# A nanobody against the tick carboxypeptidase inhibitor

The target was the carboxypeptidase inhibitor of the tick Rhipicephalus bursa, a small, disulfide-rich protein. The site spanned helices, strands and loops, mixing nonpolar and charged side chains.

Target sequence: NECVSKGFGCLPQSDCPQEARLSYGGCSTVCCDLSKLTGCKGKGGECNPLDRQCKELQAESASCGKGQKCCVWLH

Starting nanobody: EVQLVESGGGLVQPGGSLTLSCAASGFPFRFFNMAWYRQAPGKKRELVAGVSIVDVTDYMDSVKGRFTISRDNAKNSVYLQMNSLRAEDTAVYYCAAVFSVSSSLSYWGQGTLVTVSS

Predicted starting complex, target first:
Amino acid sequence: NECVSKGFGCLPQSDCPQEARLSYGGCSTVCCDLSKLTGCKGKGGECNPLDRQCKELQAESASCGKGQKCCVWLH
Amino acid sequence: EVQLVESGGGLVQPGGSLTLSCAASGFPFRFFNMAWYRQAPGKKRELVAGVSIVDVTDYMDSVKGRFTISRDNAKNSVYLQMNSLRAEDTAVYYCAAVFSVSSSLSYWGQGTLVTVSS
């Protein structure tokens, strides 16, 4: 599709901040400039509760706010 | 068109070694976490090993010290070196590209069979 052929990715709207969204077609979701993602999501993780068993990206957990940590591999 | 193509599976004796390879195309590979999953008959698919976009790895407990995952962003490829193979490692192994652990955005290969048997 056009989005992927331009070097971008198709992401759910909730995973792509508005400033990273592109109008290229081919996504059922949104076309996203993946290089503009920051914090935990920008490093390939997702914010999870502190008691979740996972592989943590400790350097990015601060971007998740209180009560959360950045997980890249869930157990 | 997204493609993940696994290779390197086969029949091997206990204690032996195999290297699985996965060649990827059609998506921005360097922005995806890459992983190997496996599924034995009658069991749920399980994460074997993962390597993130910042080279953070994780392994299921039963394969730690025996399996090694690596990625090569220049070749759009991910590898699984499997040593000291055991009968319980018998499964279909799938290469996966995963953007986020809670996102439904993932791409999957067709799988390669590894059989560990005398």
């Amino acid at each position: 599709n056009e989005c992927v052929s331009k070097g971008f990715g198709c992401l759910p709207q909730s995973d792509c901040p508005q400033e990273a969204r592109l109008s290229y077609g081919g996504c059922s979701t949104v076309c996203c400039d993946l290089s503009k993602l920051t914090g935990c999501k920008g490093k390939g993780g997702e914010c999870n509760p502190l008691d979740r068993q996972c592989k943590e990206l400790q350097a990015e957990s601060a971007s998740c706010g209180k009560g959360q940590k950045c997980c890249v591999w869930l157990h | 068109e997204v493609q993940l193509v696994e290779s390197g599976g086969g029949l091997v004796q206990p204690g032996g070694s195999l290297t699985l390879s996965c060649a990827a195309s059609g998506f921005p590979f360097r922005f995806f976490n890459m992983a190997w999953y496996r599924q034995a008959p009658g069991k749920k698919r399980e994460l074997v090993a993962g390597v993130s976009i910042v080279d953070v790895t994780d392994y299921m407990d039963s394969v730690k010290g025996r399996f090694t995952i690596s990625r090569d962003n220049a070749k759009n490829s991910v590898y699984l070196q499997m040593n000291s193979l055991r009968a319980e490692d018998t499964a279909v192994y799938y290469c996966a590209a995963v953007f986020s652990v809670s996102s439904s955005l993932s791409y999957w290969g067709q799988g390669t069979l590894v059989t560990v048997s005398s």

All structures and binding outcomes were computed, not measured. Numbering runs sequentially along each chain, without an antibody scheme. Each round applied swaps to the baseline, the best nanobody so far.

## 1. S100Y

The binder with S100Y was predicted to match the baseline, and the swap was dropped. In CDR3, serine had hydrogen-bonded to target E46. Tyrosine instead bonded to target D15 and lay against K41, while the binder's V101 backbone gained a bond to E46 and its F99 lost touch with K41. Gains and losses apparently balanced.

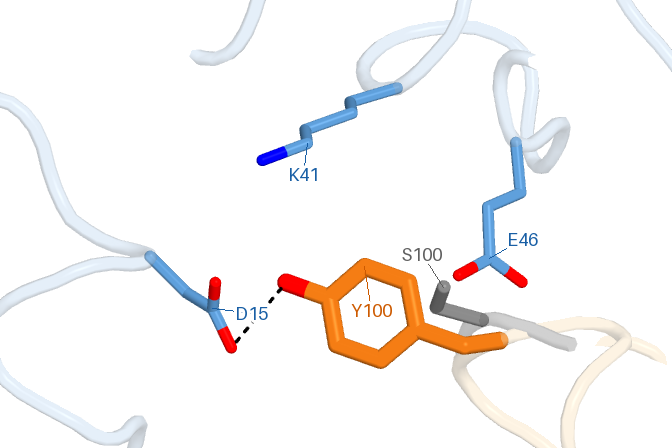
S100Y near target D15, K41 and E46, with the old side chain gray, the new one orange and target residues blue. The close-ups each come from a single predicted structure, whose polar contacts are dashed; the text counts only contacts that most of the models share.

## 2. P28A+D58F+V101L+L105N

Set against the baseline, P28A+D58F+V101L+L105N was computed to be equivalent and was not kept. In CDR3, L101 spread along target residues C71 to L74, and N105 exchanged target L11 for P12 and a hydrogen bond to D15. However, A28 in CDR1 only grazed target L34, F58 in CDR2 gave up the hydrogen bond to target H75, and binder S102 lost its bonds to target E46.

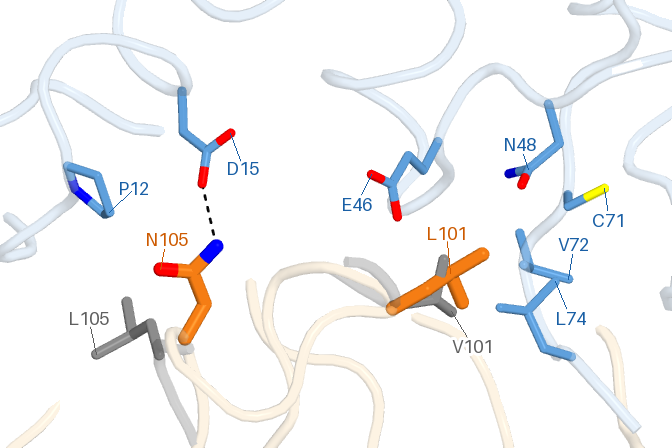
V101L and L105N with target P12, D15, E46, V72 and L74.

## 3. F31R+N33L+S100T+V101L

With F31R+N33L+S100T+V101L, recognition was predicted to improve, and all four swaps entered the baseline. In CDR1, R31 hydrogen-bonded to the target backbone at L34 and G42. L33 traded a hydrogen bond to target G44 for nonpolar contact across G44, V72 and W73. In CDR3, T100 kept the bond to target E46 and added packing against G44 and E46, while L101 rested on target W73 and L74. Fuller nonpolar coverage may have helped, but this round isolated no single swap.

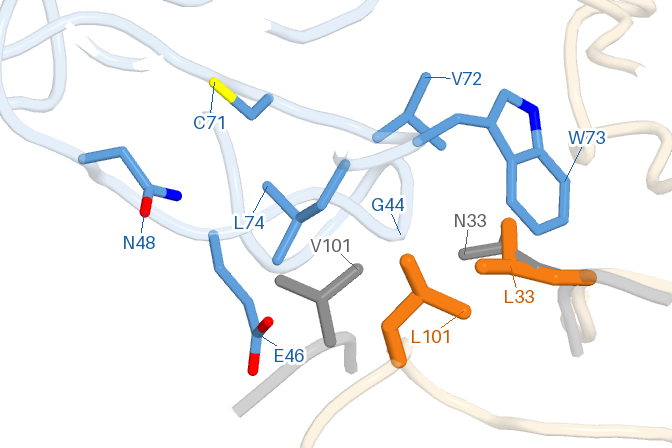
V101L and N33L with target G44, E46, V72, W73 and L74.

## 4. R31F

After the reversion R31F, the modelled complex remained about as strong as before, so R31 stayed. Phenylalanine lay against target L34 and S35, without arginine's hydrogen bonds to the target backbone. Those bonds therefore seemed unnecessary for the preceding gain.

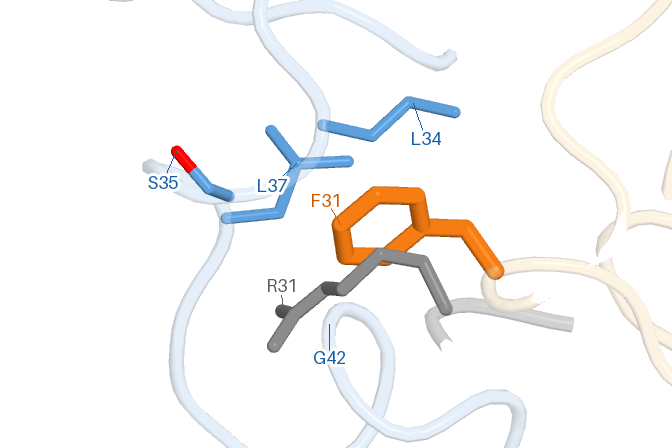
R31F with target L34, S35 and G42.

## 5. V98L

The binder with V98L was predicted to outbind the baseline and replaced it. Neither valine nor leucine at this CDR3 position made lasting contact with the target, so contacts did not explain the gain. The larger side chain may have supported the loop from within.

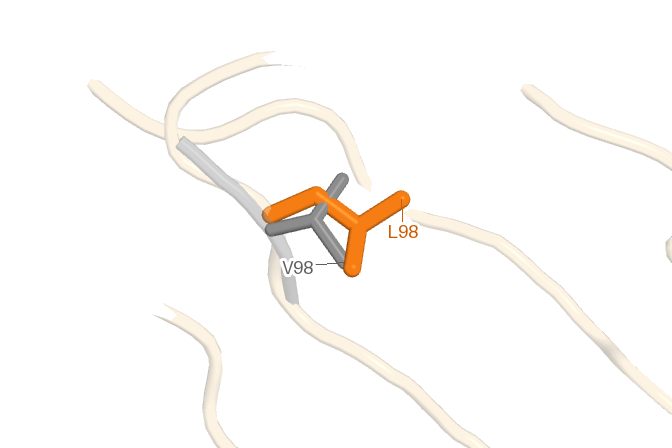
V98L, with no target residue close enough to draw.

## 6. Y107I

Compared with the baseline, Y107I was far worse in predicted binding and was discarded. The CDR3 tyrosine had only brushed target V4, and isoleucine made no steady contact. Yet the nanobody shifted: its F32 moved from target L34 to V4, and its L33 left target G44 and V72. The tyrosine may have helped hold the loop in shape.

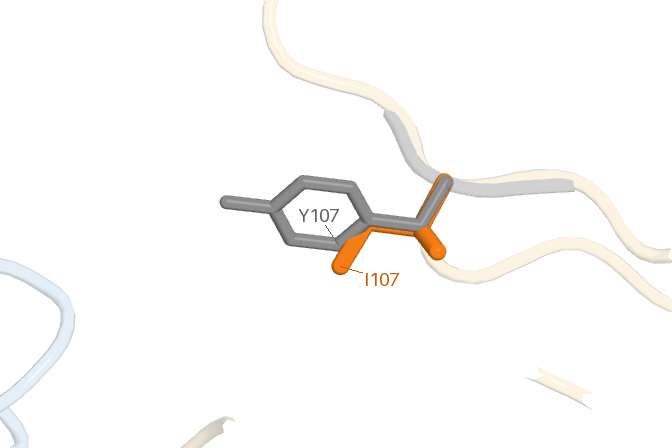
Y107I, with the old binder laid onto the new pose and no target residue close enough to draw.

## 7. F99Y

With F99Y, recognition was predicted to deteriorate sharply, and phenylalanine was retained. This CDR3 ring sat among target L11, L37 and K41. Tyrosine kept those neighbors and added target L34, so lost contacts were not the explanation. Plausibly, its hydroxyl had to shed water in a largely nonpolar pocket without gaining a hydrogen-bond partner.

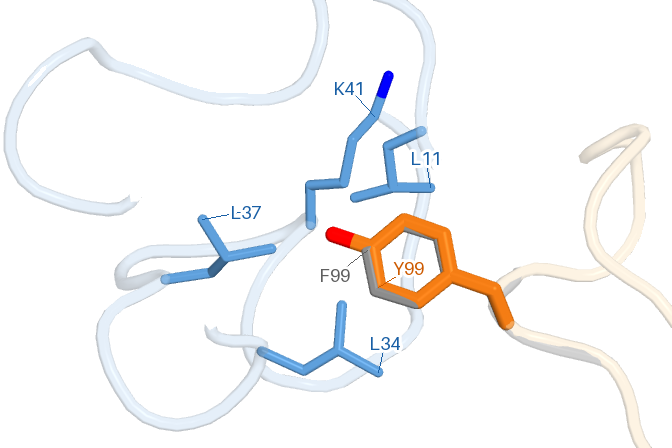
F99Y among target L11, L34, L37 and K41.

## 8. L33N

Owing to the reversion L33N, the modelled complex weakened, so leucine stayed. Asparagine regained its hydrogen bond to the backbone of target G44 and still touched W73, but lost the packing on G44 and V72. Binder framework residue L47 also parted from target W73. Tested alone, this CDR1 position appeared to benefit more from nonpolar contact than from a polar bond.

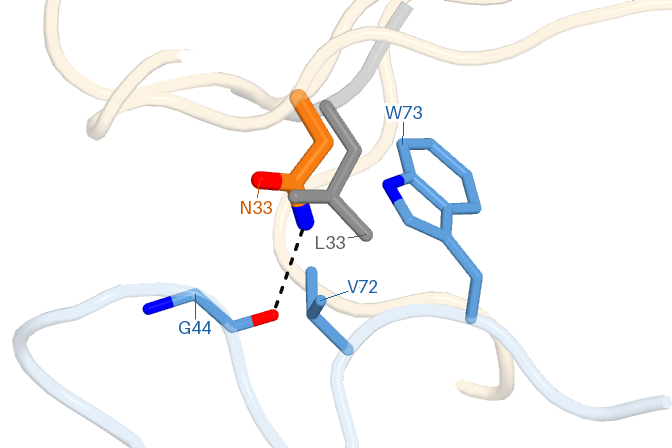
L33N with target G44, V72 and W73.

## 9. S102R

The binder with S102R matched the baseline in predicted binding and was set aside. At this CDR3 position, arginine kept the backbone hydrogen bond to target E46 but replaced serine's side-chain bond with packing. It also brought positive charge near target R52, which may have offset any attraction to the glutamate.

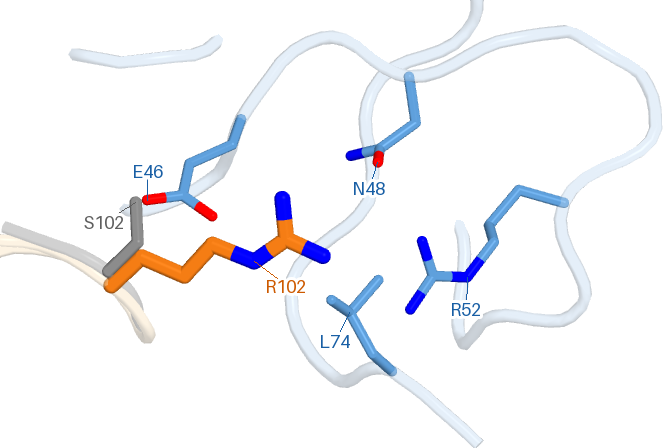
S102R with target E46, N48, R52 and L74.

## 10. S102H

Against the baseline, S102H was computed to be slightly better and was carried forward. Histidine preserved both hydrogen bonds to target E46 and leaned on E46 and L74, while the backbone of binder L101 also bonded to E46. Unlike arginine, it added packing without sacrificing a bond, a possible reason for the small gain.

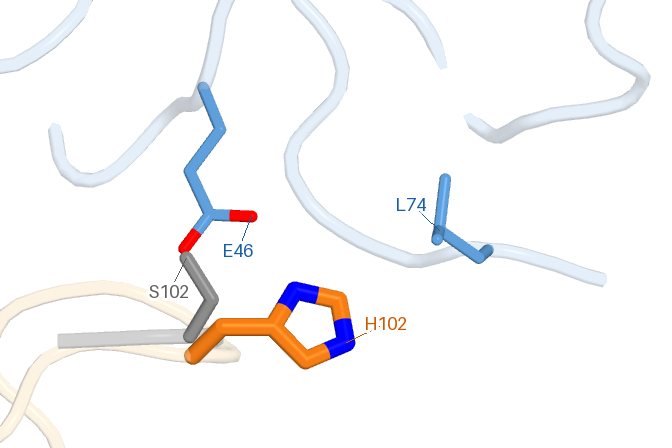
S102H with target E46 and L74.

## 11. G50M+T57L+D58W+F99M

With G50M+T57L+D58W+F99M, predicted recognition deteriorated greatly, and the baseline stood. In CDR2, G50 and T57 had skimmed target W73, while D58 touched target K55 and W73 and hydrogen-bonded to H75. F99 in CDR3 had occupied the target's leucine-rich pocket. The variant could not be placed reliably, leaving its contacts unknown. Crowding near target W73 and loss of the F99 ring were both possible causes.

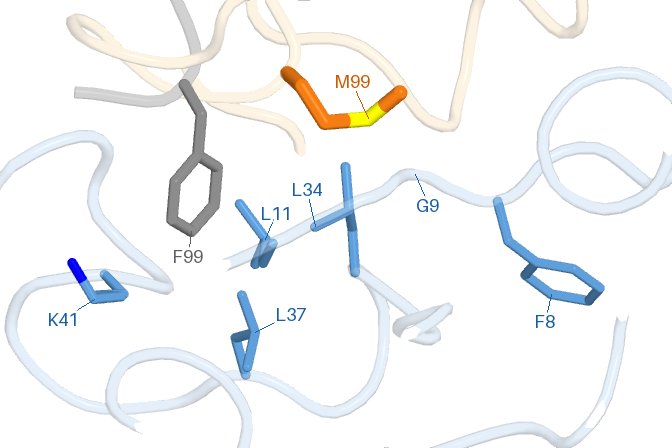
F99M with target L11, L34, L37 and K41.

## 12. F32I+M34Y+Y59H+T100N

Owing to F32I+M34Y+Y59H+T100N, the modelled complex weakened greatly, and the set was rejected. In CDR1, I32 lost contact with target L34, while Y34, like the methionine before it, scarcely reached target W73. H59 in CDR2 lost a faint contact with target H75. In CDR3, N100 abandoned target G44 and E46 for L11 and D15. Binder L33 also left target G44 and V72. Since position 100 had given up E46 without evident penalty in round 1, the combined losses may have mattered more.

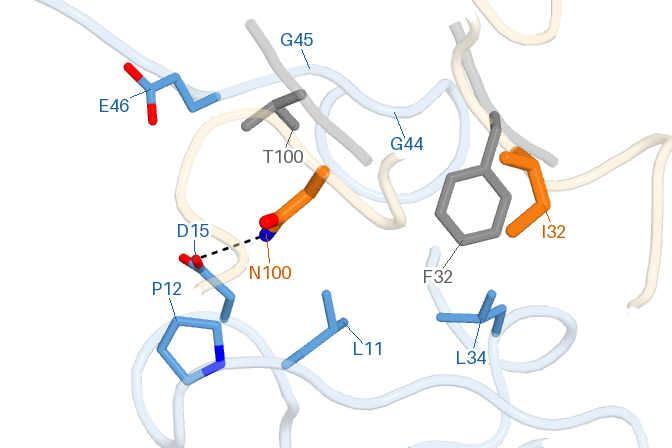
T100N and F32I with target L11, D15, L34, G44 and E46.

## 13. L33M+I53Y+V56W+L101R

The binder with L33M+I53Y+V56W+L101R was predicted to underperform the baseline by a wide margin and was dropped. Binder L33, V56 and L101 had together covered the target strand from V72 to L74, and I53 in CDR2 had touched target K43. No trustworthy arrangement emerged for the variant. Added bulk or charge may have disrupted the fit along that nonpolar strand.

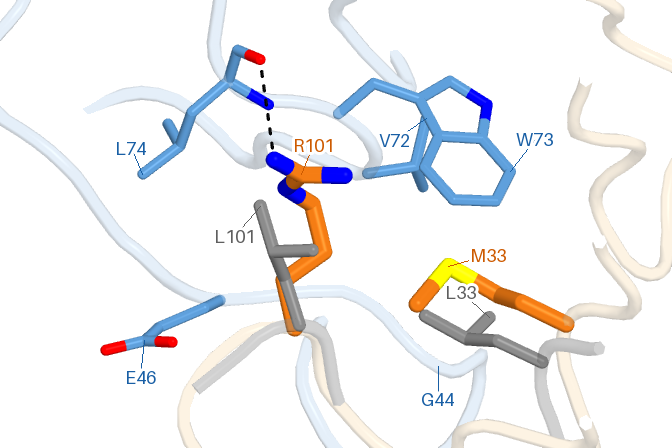
L101R and L33M with target G44, E46, V72, W73 and L74.

## 14. F32S+I53E+T57L+L105I

Relative to the baseline, F32S+I53E+T57L+L105I was computed to be far worse and was not adopted. Binder F32 had rested on target L34, I53 on target K43, and L105 on target G9, L11 and L34, while T57 was peripheral. The variant's placement was too uncertain to show new contacts, including any salt bridge from E53 to target K43. Loss of nonpolar surface was one possible cause.

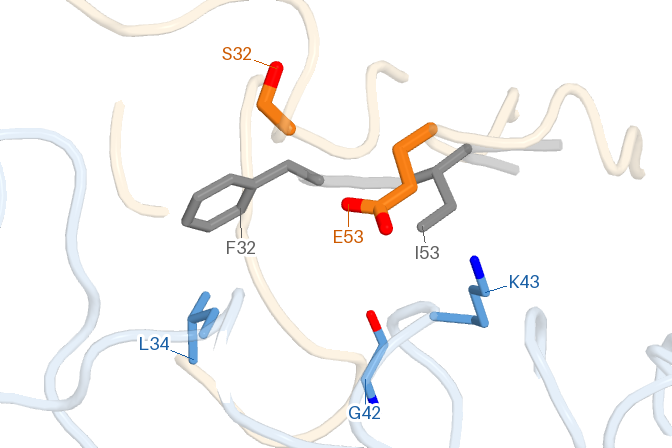
I53E and F32S with target L34, G42 and K43.

## The resulting design

The best design came from round 10 and carried F31R+N33L+V98L+S100T+V101L+S102H. It was predicted to bind far better than the start, with a confidently modelled interface.

Final nanobody: EVQLVESGGGLVQPGGSLTLSCAASGFPFRRFLMAWYRQAPGKKRELVAGVSIVDVTDYMDSVKGRFTISRDNAKNSVYLQMNSLRAEDTAVYYCAALFTLHSSLSYWGQGTLVTVSS

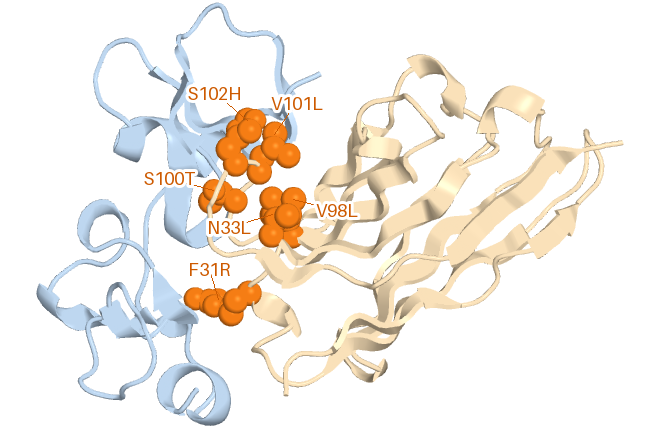
The final complex, with the target pale blue, the binder pale orange and side chains that differ from the start as orange spheres.

## What this target wanted

The predictions favored nonpolar cover over two target patches. One, around L11, L34 and L37, took phenylalanine at binder position 99, flanked by F32 and L105. The other, from V72 to L74, took the binder's aliphatic L33, V56 and L101, of which only L33 was tested alone. Target E46 accepted hydrogen bonds from binder T100, H102 and the CDR3 backbone, with histidine slightly preferred at 102. Binder position 31 tolerated arginine or phenylalanine, while L98 and Y107 were favored despite little or no direct contact.

The predictions disfavored tyrosine at binder position 99, asparagine at 33 and isoleucine at 107. They also disfavored the combinations that enlarged CDR2 side chains or made nonpolar contact residues polar, although no single swap in those sets could be blamed.